# Designing a minibinder for the strand surface of a cupin

A surface built from β-strands poses a chemical problem: a binder has to cover exposed hydrophobic side chains while accommodating the polar and charged groups among them. The target here is a cupin domain protein from Alphaproteobacteria, and the binder is an 88-residue miniprotein. All structures and outcomes below are unverified predictions from a structural model, and none is a measurement.

Target sequence: MSKNLNPIVRSCATILTALAISSGAVAQDAALTDPDLYKTLFENDGVRVLEYRDEPGARTSMHEHPAFVVNALSAFERRLTLPDGKVLNRSFVPGQVLFSEGRTHMGENTGTTPTHIIMVELK

Starting binder: MSLEEIEKLKKDLKEKIKENGPEEKEVDNYTIKEYKFPYDKDTTFSILILKDKNGKILLLNIFMKRKGKIKAYGPYSSDFKVLEELFD

Predicted structure:
């Protein structure tokens, strides 16, 4: 039995599941679901520019983007998992640009180098 | 797109950039500029530039929005390699 496992926190897990209903829209926004990985650099009525950084082994929550552009600033490898469980494995090199329509996914750094991306979301 | 259409687009965008000042922000060690302008009655262009603290361009993205559909162009665009010449 671990003293680090607070029984009150674990008992409150039921409350967290009951609160999930309203967070579908809010929890799906990447800047809100993973605020320690995504940083908003710039936003206006047409675009939102996010900086994303992580280390090997890091995983995001399942989150949603509108149509977006990835600008890779480093070399890295990622596994993307879609809501239906489909997996996409991708490798990036610095300077690579990739456009995507809006999608929901979670991502994992499956390589040995940090991820560094500037993502441009289109409104 | 033909070479003629690309050269016309390059000329038009250069003129639009001169006519339309950017929205600009400094954040952390980045400078971000966005030029946004109508191109024709159905088409809007947006050009986004991000520079680091030393003035190095880290990204240059061109977005064309036409009738609700968006295309992104850039120096390393997988859609239109020919458009990379716009950023020599």
């Amino acid at each position: 039995m671990s003293k680090n496992l607070n029984p009150i926190v674990r008992s409150c897990a039921t409350i967290l599941t009951a609160l999930a209903i309203s967070s579908g829209a809010v929890a799906q926004d990447a800047a809100l679901t993973d605020p320690d990985l995504y940083k908003t650099l710039f936003e206006n009525d047409g675009v939102r520019v996010l900086e994303y950084r992580d280390e090997p082994g890091a995983r995001t929550s399942m989150h949603e983007h509108p149509a977006f552009v990835v600008n890779a600033l480093s070399a890295f490898e990622r596994r993307l998992t879609l809501p239906d469980g489909k997996v996409l494995n991708r490798s990036f090199v610095p300077g690579q640009v990739l456009f995507s329509e809006g999608r929901t996914h979670m991502g994992e750094n499956t390589g040995t180098t940090p991820t560094h991306i500037i993502m441009v979301e289109l409104k | 797109m033909s070479l003629e259409e690309i050269e016309k687009l390059k000329k038009d965008l250069k003129e639009k950039i001169k006519e339309n000042g950017p929205e600009e922000k400094e954040v952390d060690n980045y400078t971000i500029k966005e030029y946004k302008f109508p191109y024709d009655k159905d088409t809007t262009f947006s050009i986004l530039i991000l520079k680091d603290k030393n003035g190095k361009i880290l990204l240059l993205n061109i977005f064309m929005k036409r009738k609700g559909k968006i295309k992104a162009y850039g120096p390393y665009s997988s859609d239109f390699k020919v458009l990379e010449e716009l950023f020599d």

The binder meets the site with five strands and nearby loops. Each mutant is compared with the reference, the best design so far, which at first is the starting binder. Substitutions are always in the binder.

## The surfaces around target Asn44 and Asn71

Changing glutamate 23 to leucine and glutamate 34 to lysine makes predicted binding much weaker. In the reference, these residues on the first and second strands both hydrogen bond to target Asn44, and Glu23 also rests against Phe42. The mutant cannot be placed reliably on the target. Losing both acceptors may be responsible, but the substitutions cannot be judged separately.

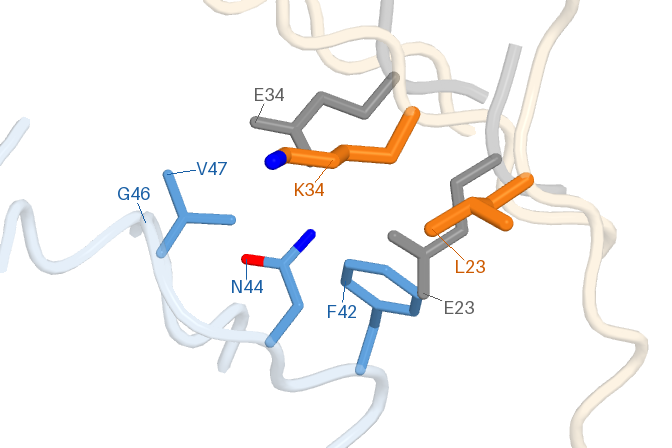
Glutamate 23 to leucine and glutamate 34 to lysine near target Phe42, Asn44, Gly46 and Val47, with old side chains gray, new ones orange and target residues blue. Throughout, dashed lines are the polar contacts of just the one model drawn; the text follows the consensus of the predictions, so the two can differ.

With asparagine 61 to phenylalanine, on the fourth strand, the modelled interaction gets weaker. A hydrogen bond to target Asn71 gives way to contact with Val69. Binder Leu58 and Leu59 gain contacts, but Phe63 leaves Val69, and Glu23 and Lys25 lose their hydrogen bonds to the target. The rigid ring may crowd its neighbors and shift the binder.

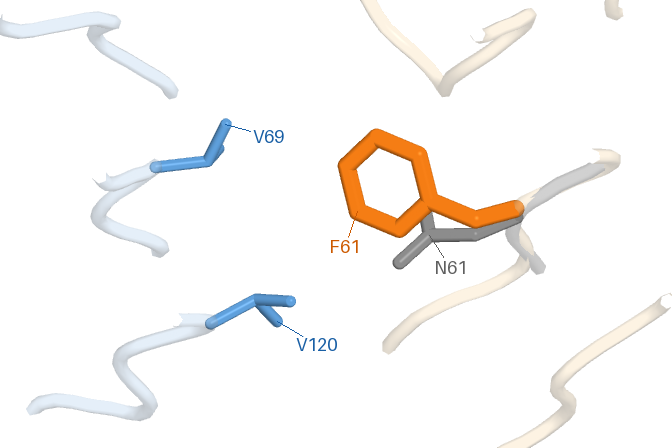
Asparagine 61 to phenylalanine near target Val69 and Val120, with the old binder superposed on the new pose.

Asparagine 61 to arginine, together with isoleucine 70 to leucine, is predicted to impair binding severely. Arg61 gives up the Asn71 hydrogen bond and lies against target Val69 and Val97, while Leu70 keeps Leu122 and adds Phe99. Binder Lys25 and Leu59 lose contacts too. A charge among valines is a plausible cost, although this pair does not isolate it.

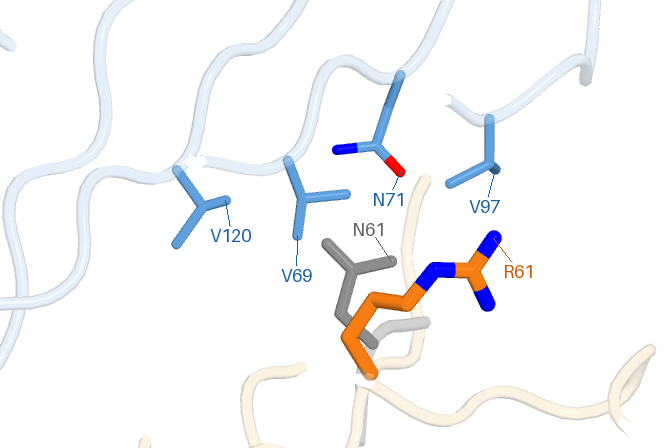
Asparagine 61 to arginine beside target Val69, Asn71, Val97 and Val120.

## The fifth strand and the loop beyond it

Tyrosine 76 to valine leaves predicted binding about the same. The tyrosine, in a binder loop, covers target Gly95, Gln96 and Val97, whereas valine makes no lasting contact. That coverage apparently contributes little.

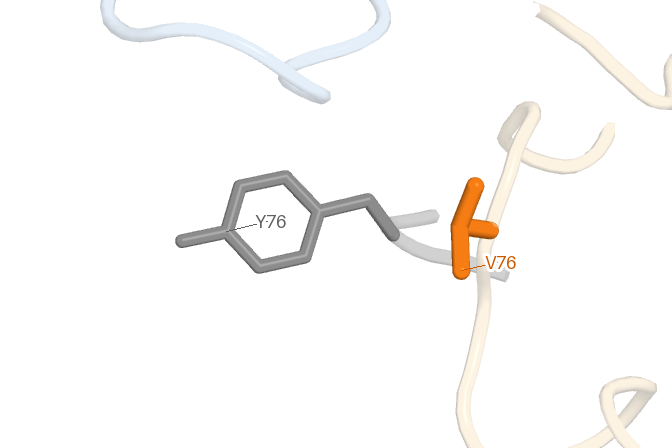
Tyrosine 76 to valine, with the old binder superposed on the new pose and no target residue close enough to draw.

The modelled interface also holds steady with isoleucine 70 to methionine. Both side chains reach target Leu122 from the fifth strand, so one hydrophobic contact seems to replace another. Binder Leu48 slips off target Val49 without evident cost.

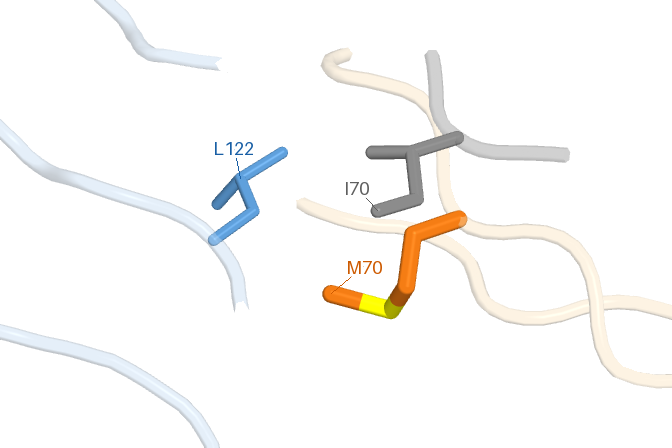
Isoleucine 70 to methionine beside target Leu122.

## The patch around target Leu41, Phe42 and Val49

When valine 27 to glutamate is combined with leucine 48 to glutamate, the modelled interface deteriorates sharply. Val27 normally touches target Leu41, and Leu48, on the third strand, covers Val49 and Val120. No dependable binding arrangement emerges for the mutant. Burying carboxylates against these side chains would mean stripping away their water with nothing in return, though either substitution could dominate.

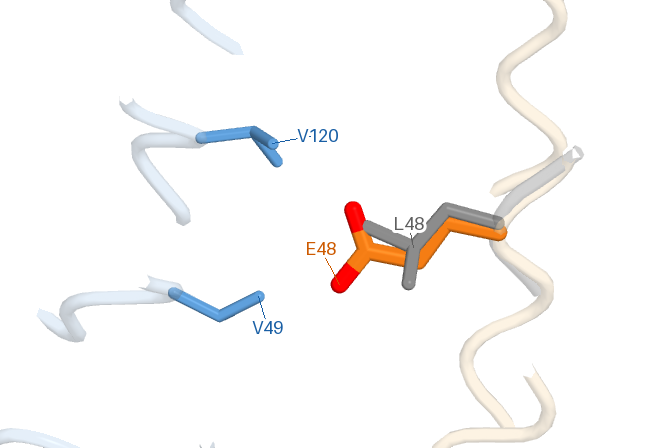
Leucine 48 to glutamate near target Val49 and Val120, with the mutant superposed on the earlier design's pose.

Glutamate 34 to isoleucine has little effect on predicted binding. The hydrogen bond to target Asn44 is exchanged for hydrophobic contact with Phe42, while binder Ile32 loses Phe42 and Leu48 loses Val49. The changes seem to balance, so this hydrogen bond appears replaceable.

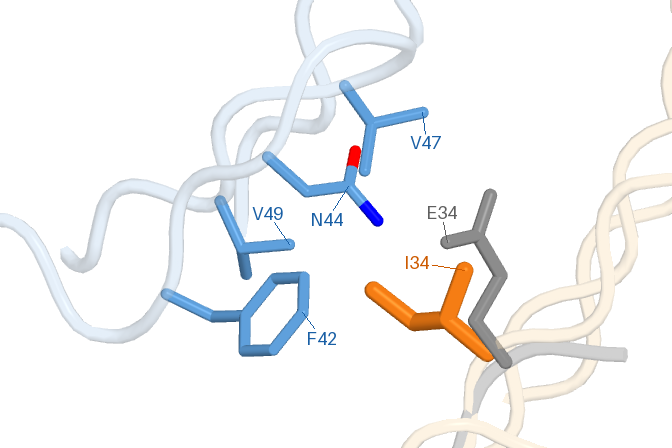
Glutamate 34 to isoleucine among target Phe42, Asn44, Val47 and Val49.

## The edges of the interface

Lysine 65 to serine, paired with isoleucine 70 to asparagine, is expected to reduce affinity. Lys65, on the fourth strand, hydrogen bonds to the backbone of target Lys123, and Ile70 touches Leu122. Neither small polar replacement keeps a steady contact, so this end of the interface probably loses some of its grip.

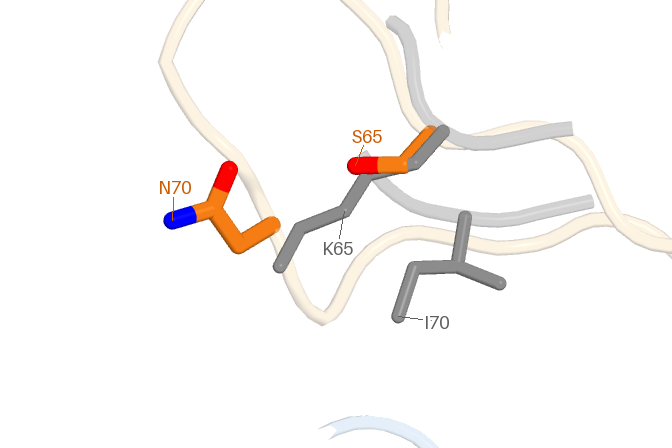
Lysine 65 to serine and isoleucine 70 to asparagine, with the old binder superposed on the new pose and no target residue near enough to show.

After tyrosine 76 to methionine, the modelled interaction is essentially unchanged. Like valine, methionine fails to keep the contacts with target Gly95, Gln96 and Val97, again suggesting that the ring is dispensable.

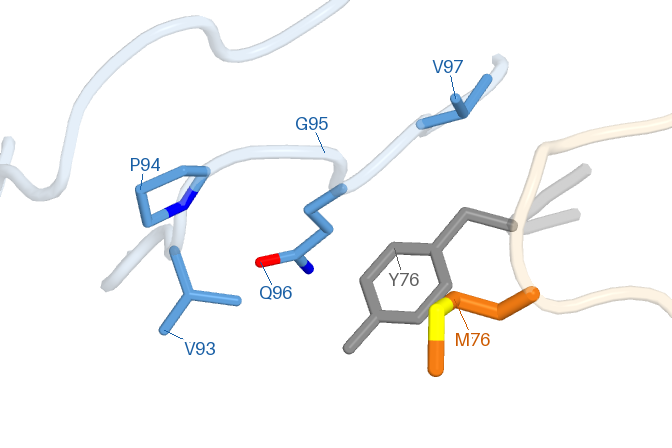
Tyrosine 76 to methionine beside the target stretch from Val93 to Val97.

Lysine 65 to leucine with isoleucine 70 to valine gives predicted binding comparable to the reference. The hydrogen bond to target Lys123 disappears, but Val70 touches Phe99 as well as Leu122. The contrast with the serine and asparagine pair suggests that this corner can spare the hydrogen bond when both positions are hydrophobic.

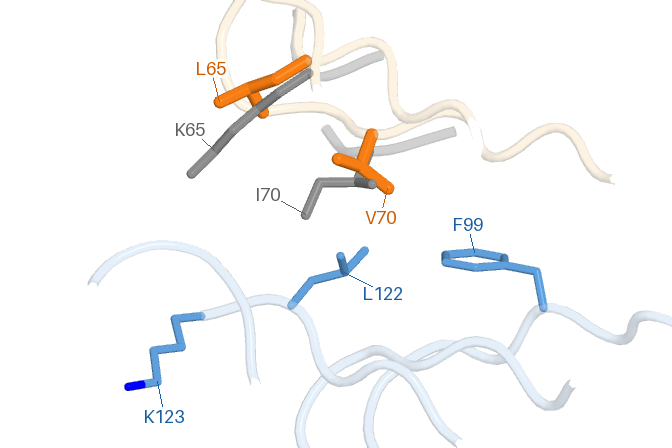
Lysine 65 to leucine and isoleucine 70 to valine near target Phe99, Leu122 and Lys123.

For valine 27 to tryptophan plus tyrosine 76 to glutamate, predicted binding is weaker. Trp27 still touches target Leu41, but binder Lys25 and Ile32 both lose hold of that residue, with Ile32 moving to Val49. Glu76 makes no persistent contact. Since other replacements of Tyr76 are tolerated, crowding by tryptophan is a reasonable suspect, but the new charge could also matter.

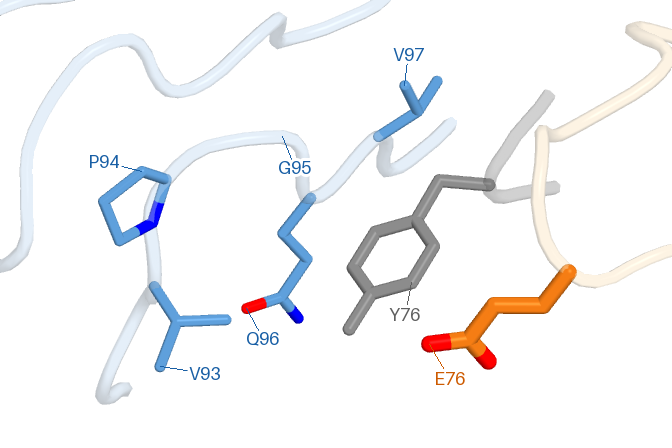
Tyrosine 76 to glutamate alongside target Val93, Pro94, Gly95, Gln96 and Val97.

Lysine 65 to glutamate, on its own, is predicted to impair binding. Glutamate cannot donate the hydrogen bond to the backbone of target Lys123, and binder Lys25 loses its bond to Leu41. The mutant carrying Leu65 manages without the Lys123 bond, so the negative charge may add a penalty of its own.

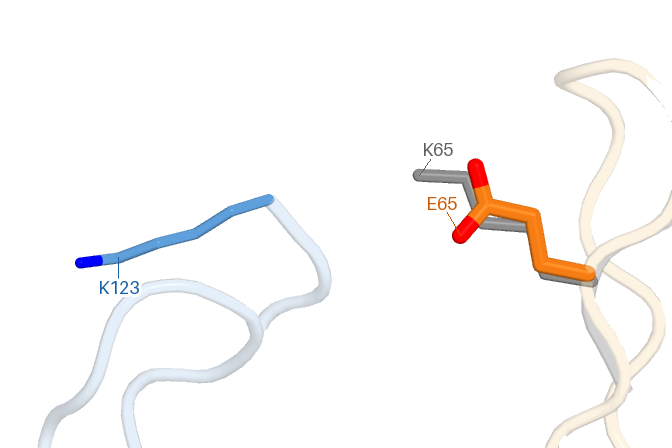
Lysine 65 to glutamate next to target Lys123.

## The first and second strands

Glutamate 23 to tyrosine makes no appreciable difference to predicted binding. Tyrosine stays against target Phe42 but drops the hydrogen bond to Asn44, and binder Lys25 loses its contacts with Leu41 and Phe42. Aromatic contact may compensate. Each glutamate facing Asn44 can thus be replaced individually by a suitable residue.

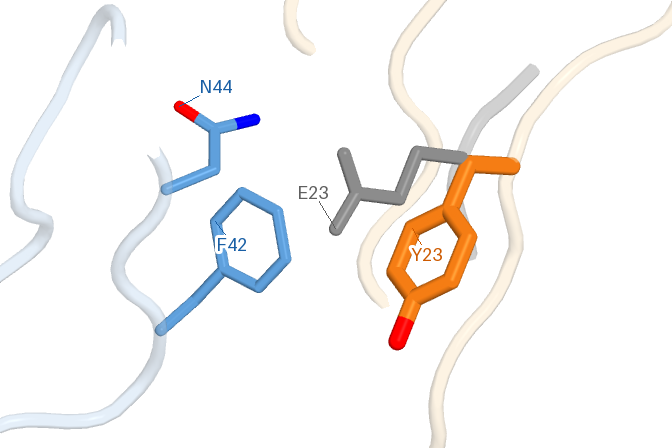
Glutamate 23 to tyrosine near target Phe42 and Asn44.

Tyrosine 30 to isoleucine is expected to reduce affinity greatly. On the second strand, Tyr30 lies against target Leu41 and Glu51 and hydrogen bonds to the latter. With isoleucine, which is shorter and has no hydroxyl, the binder's placement becomes uncertain. Hydrophobicity alone appears insufficient here.

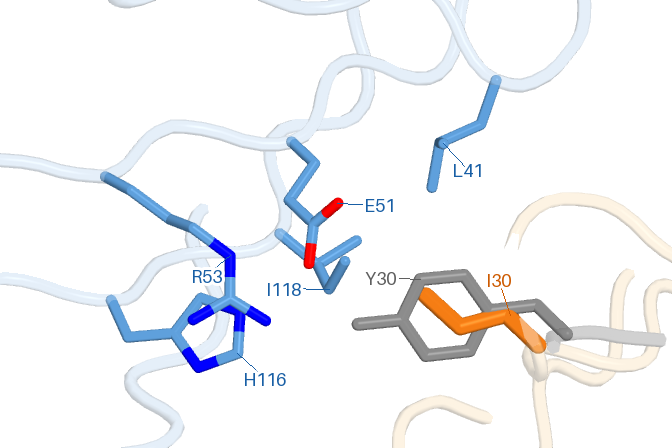
Tyrosine 30 to isoleucine, shown with target Leu41, Glu51, Arg53, His116 and Ile118.

The modelled interface deteriorates with isoleucine 32 to tyrosine. Isoleucine touches target Leu41 and Phe42, while tyrosine keeps Phe42 and trades Leu41 for Val49. Binder Leu48 loses Val49, and Lys25 loses its hydrogen bond to Leu41. The larger ring probably displaces its neighbors.

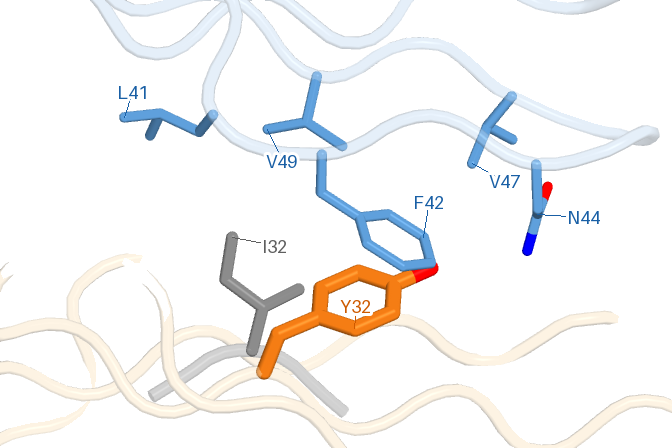
Isoleucine 32 to tyrosine among target Leu41, Phe42, Asn44, Val47 and Val49.

With tyrosine 30 to glutamine, the modelled interaction gets far weaker. Glutamine only grazes target Glu51, preserving neither the hydrogen bond nor the contact with Leu41, and binder Lys25 again loses its bond. Taken with the isoleucine mutant, this suggests that the position needs tyrosine's combination of reach, nonpolar surface and hydrogen bond donor.

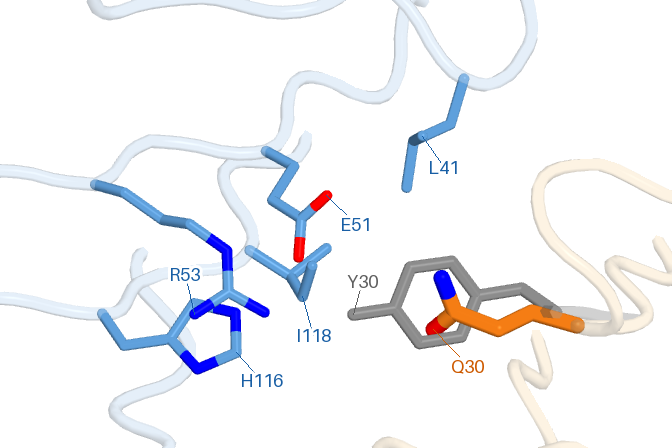
Tyrosine 30 to glutamine, shown with target Leu41, Glu51, Arg53, His116 and Ile118.

Lysine 36 to arginine is predicted to improve binding. Lysine forms a salt bridge with Asp45 in a target loop, and arginine keeps it while adding a hydrogen bond to Asn44. Its broad guanidinium group can plausibly serve both partners. Binder Glu34 also gains contact with target Val47, and Ile70 with Phe99. This mutant becomes the reference.

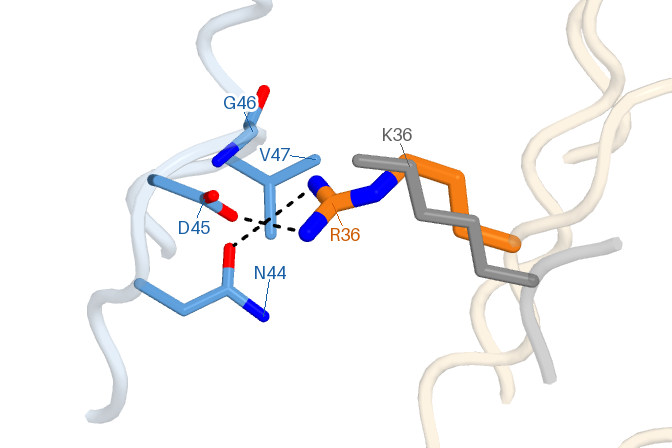
Lysine 36 to arginine beside target Asn44, Asp45, Gly46 and Val47.

## The fourth strand and the first helix

Adding glutamate 15 to lysine and asparagine 61 to methionine to the Arg36 reference makes predicted binding stronger. Position 15, in the first helix, has no stable target contact before or after. Met61 exchanges the Asn71 hydrogen bond for contact with Val69, and the backbone of binder Leu58 now bonds to Asn71. Binder Tyr30 gains Ile118 as Leu59 loses it, and Ile32 gains Val49.

Phenylalanine also reaches Val69 and brings the Leu58 bond, so those features alone cannot explain the gain. Flexible, uncharged methionine may fit without dislodging Phe63, but an indirect contribution from Lys15 cannot be excluded. Both substitutions are carried forward.

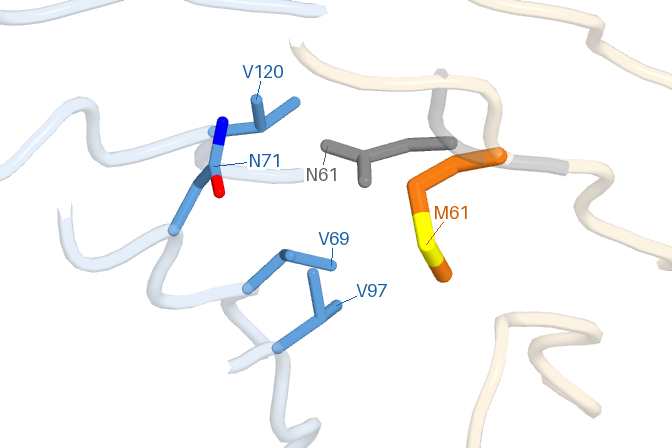
Asparagine 61 to methionine near target Val69, Asn71, Val97 and Val120.

## The complete interface

The best design overall carries glutamate 15 to lysine, lysine 36 to arginine and asparagine 61 to methionine. Its predicted binding is much stronger than that of the starting binder, and its interface is modelled with confidence. In this complex, Arg36 retains the hydrogen bond to target Asn44, although the Asp45 salt bridge is no longer evident.

Final binder: MSLEEIEKLKKDLKKKIKENGPEEKEVDNYTIKEYRFPYDKDTTFSILILKDKNGKILLLMIFMKRKGKIKAYGPYSSDFKVLEELFD

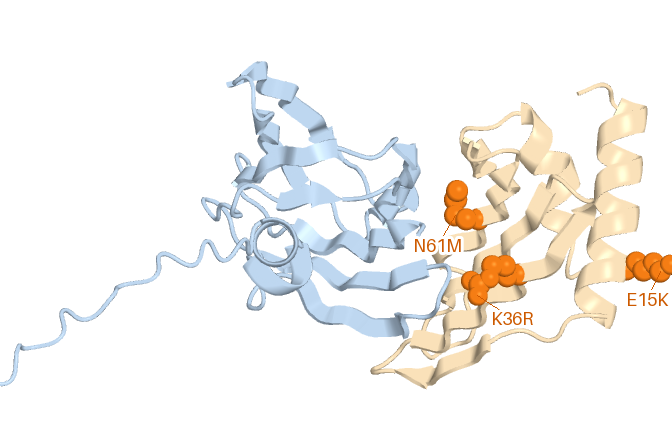
The whole final complex, with the target pale blue, the binder pale orange and side chains that differ from the start shown as orange spheres.

## What the target wants from a binder

The predictions favor close hydrophobic coverage with a few well-placed polar groups. The clearest requirement is tyrosine at binder position 30, spanning target Leu41 and Glu51. Around it, aliphatic residues at 27, 32 and 48 cover target Leu41, Phe42, Val49 and Val120. Phe63 lies over target Val69, Val120 and Leu122 in the model, though it is never varied.

Arginine is preferred to lysine at binder position 36, facing the target's Asn44 loop. Methionine at 61, tested only alongside Lys15, appears to suit target Val69, and position 70 accepts several hydrophobic side chains against Leu122. Positions 23 and 34 each tolerate a suitable replacement, and the ring at 76 is optional.

The predictions argue against replacing Tyr30, against tyrosine at 32, phenylalanine at 61 and glutamate at 65. Paired substitutions also caution against charges at 27, 48 or 61, tryptophan at 27, small polar residues at both 65 and 70, and removing both glutamates that face target Asn44.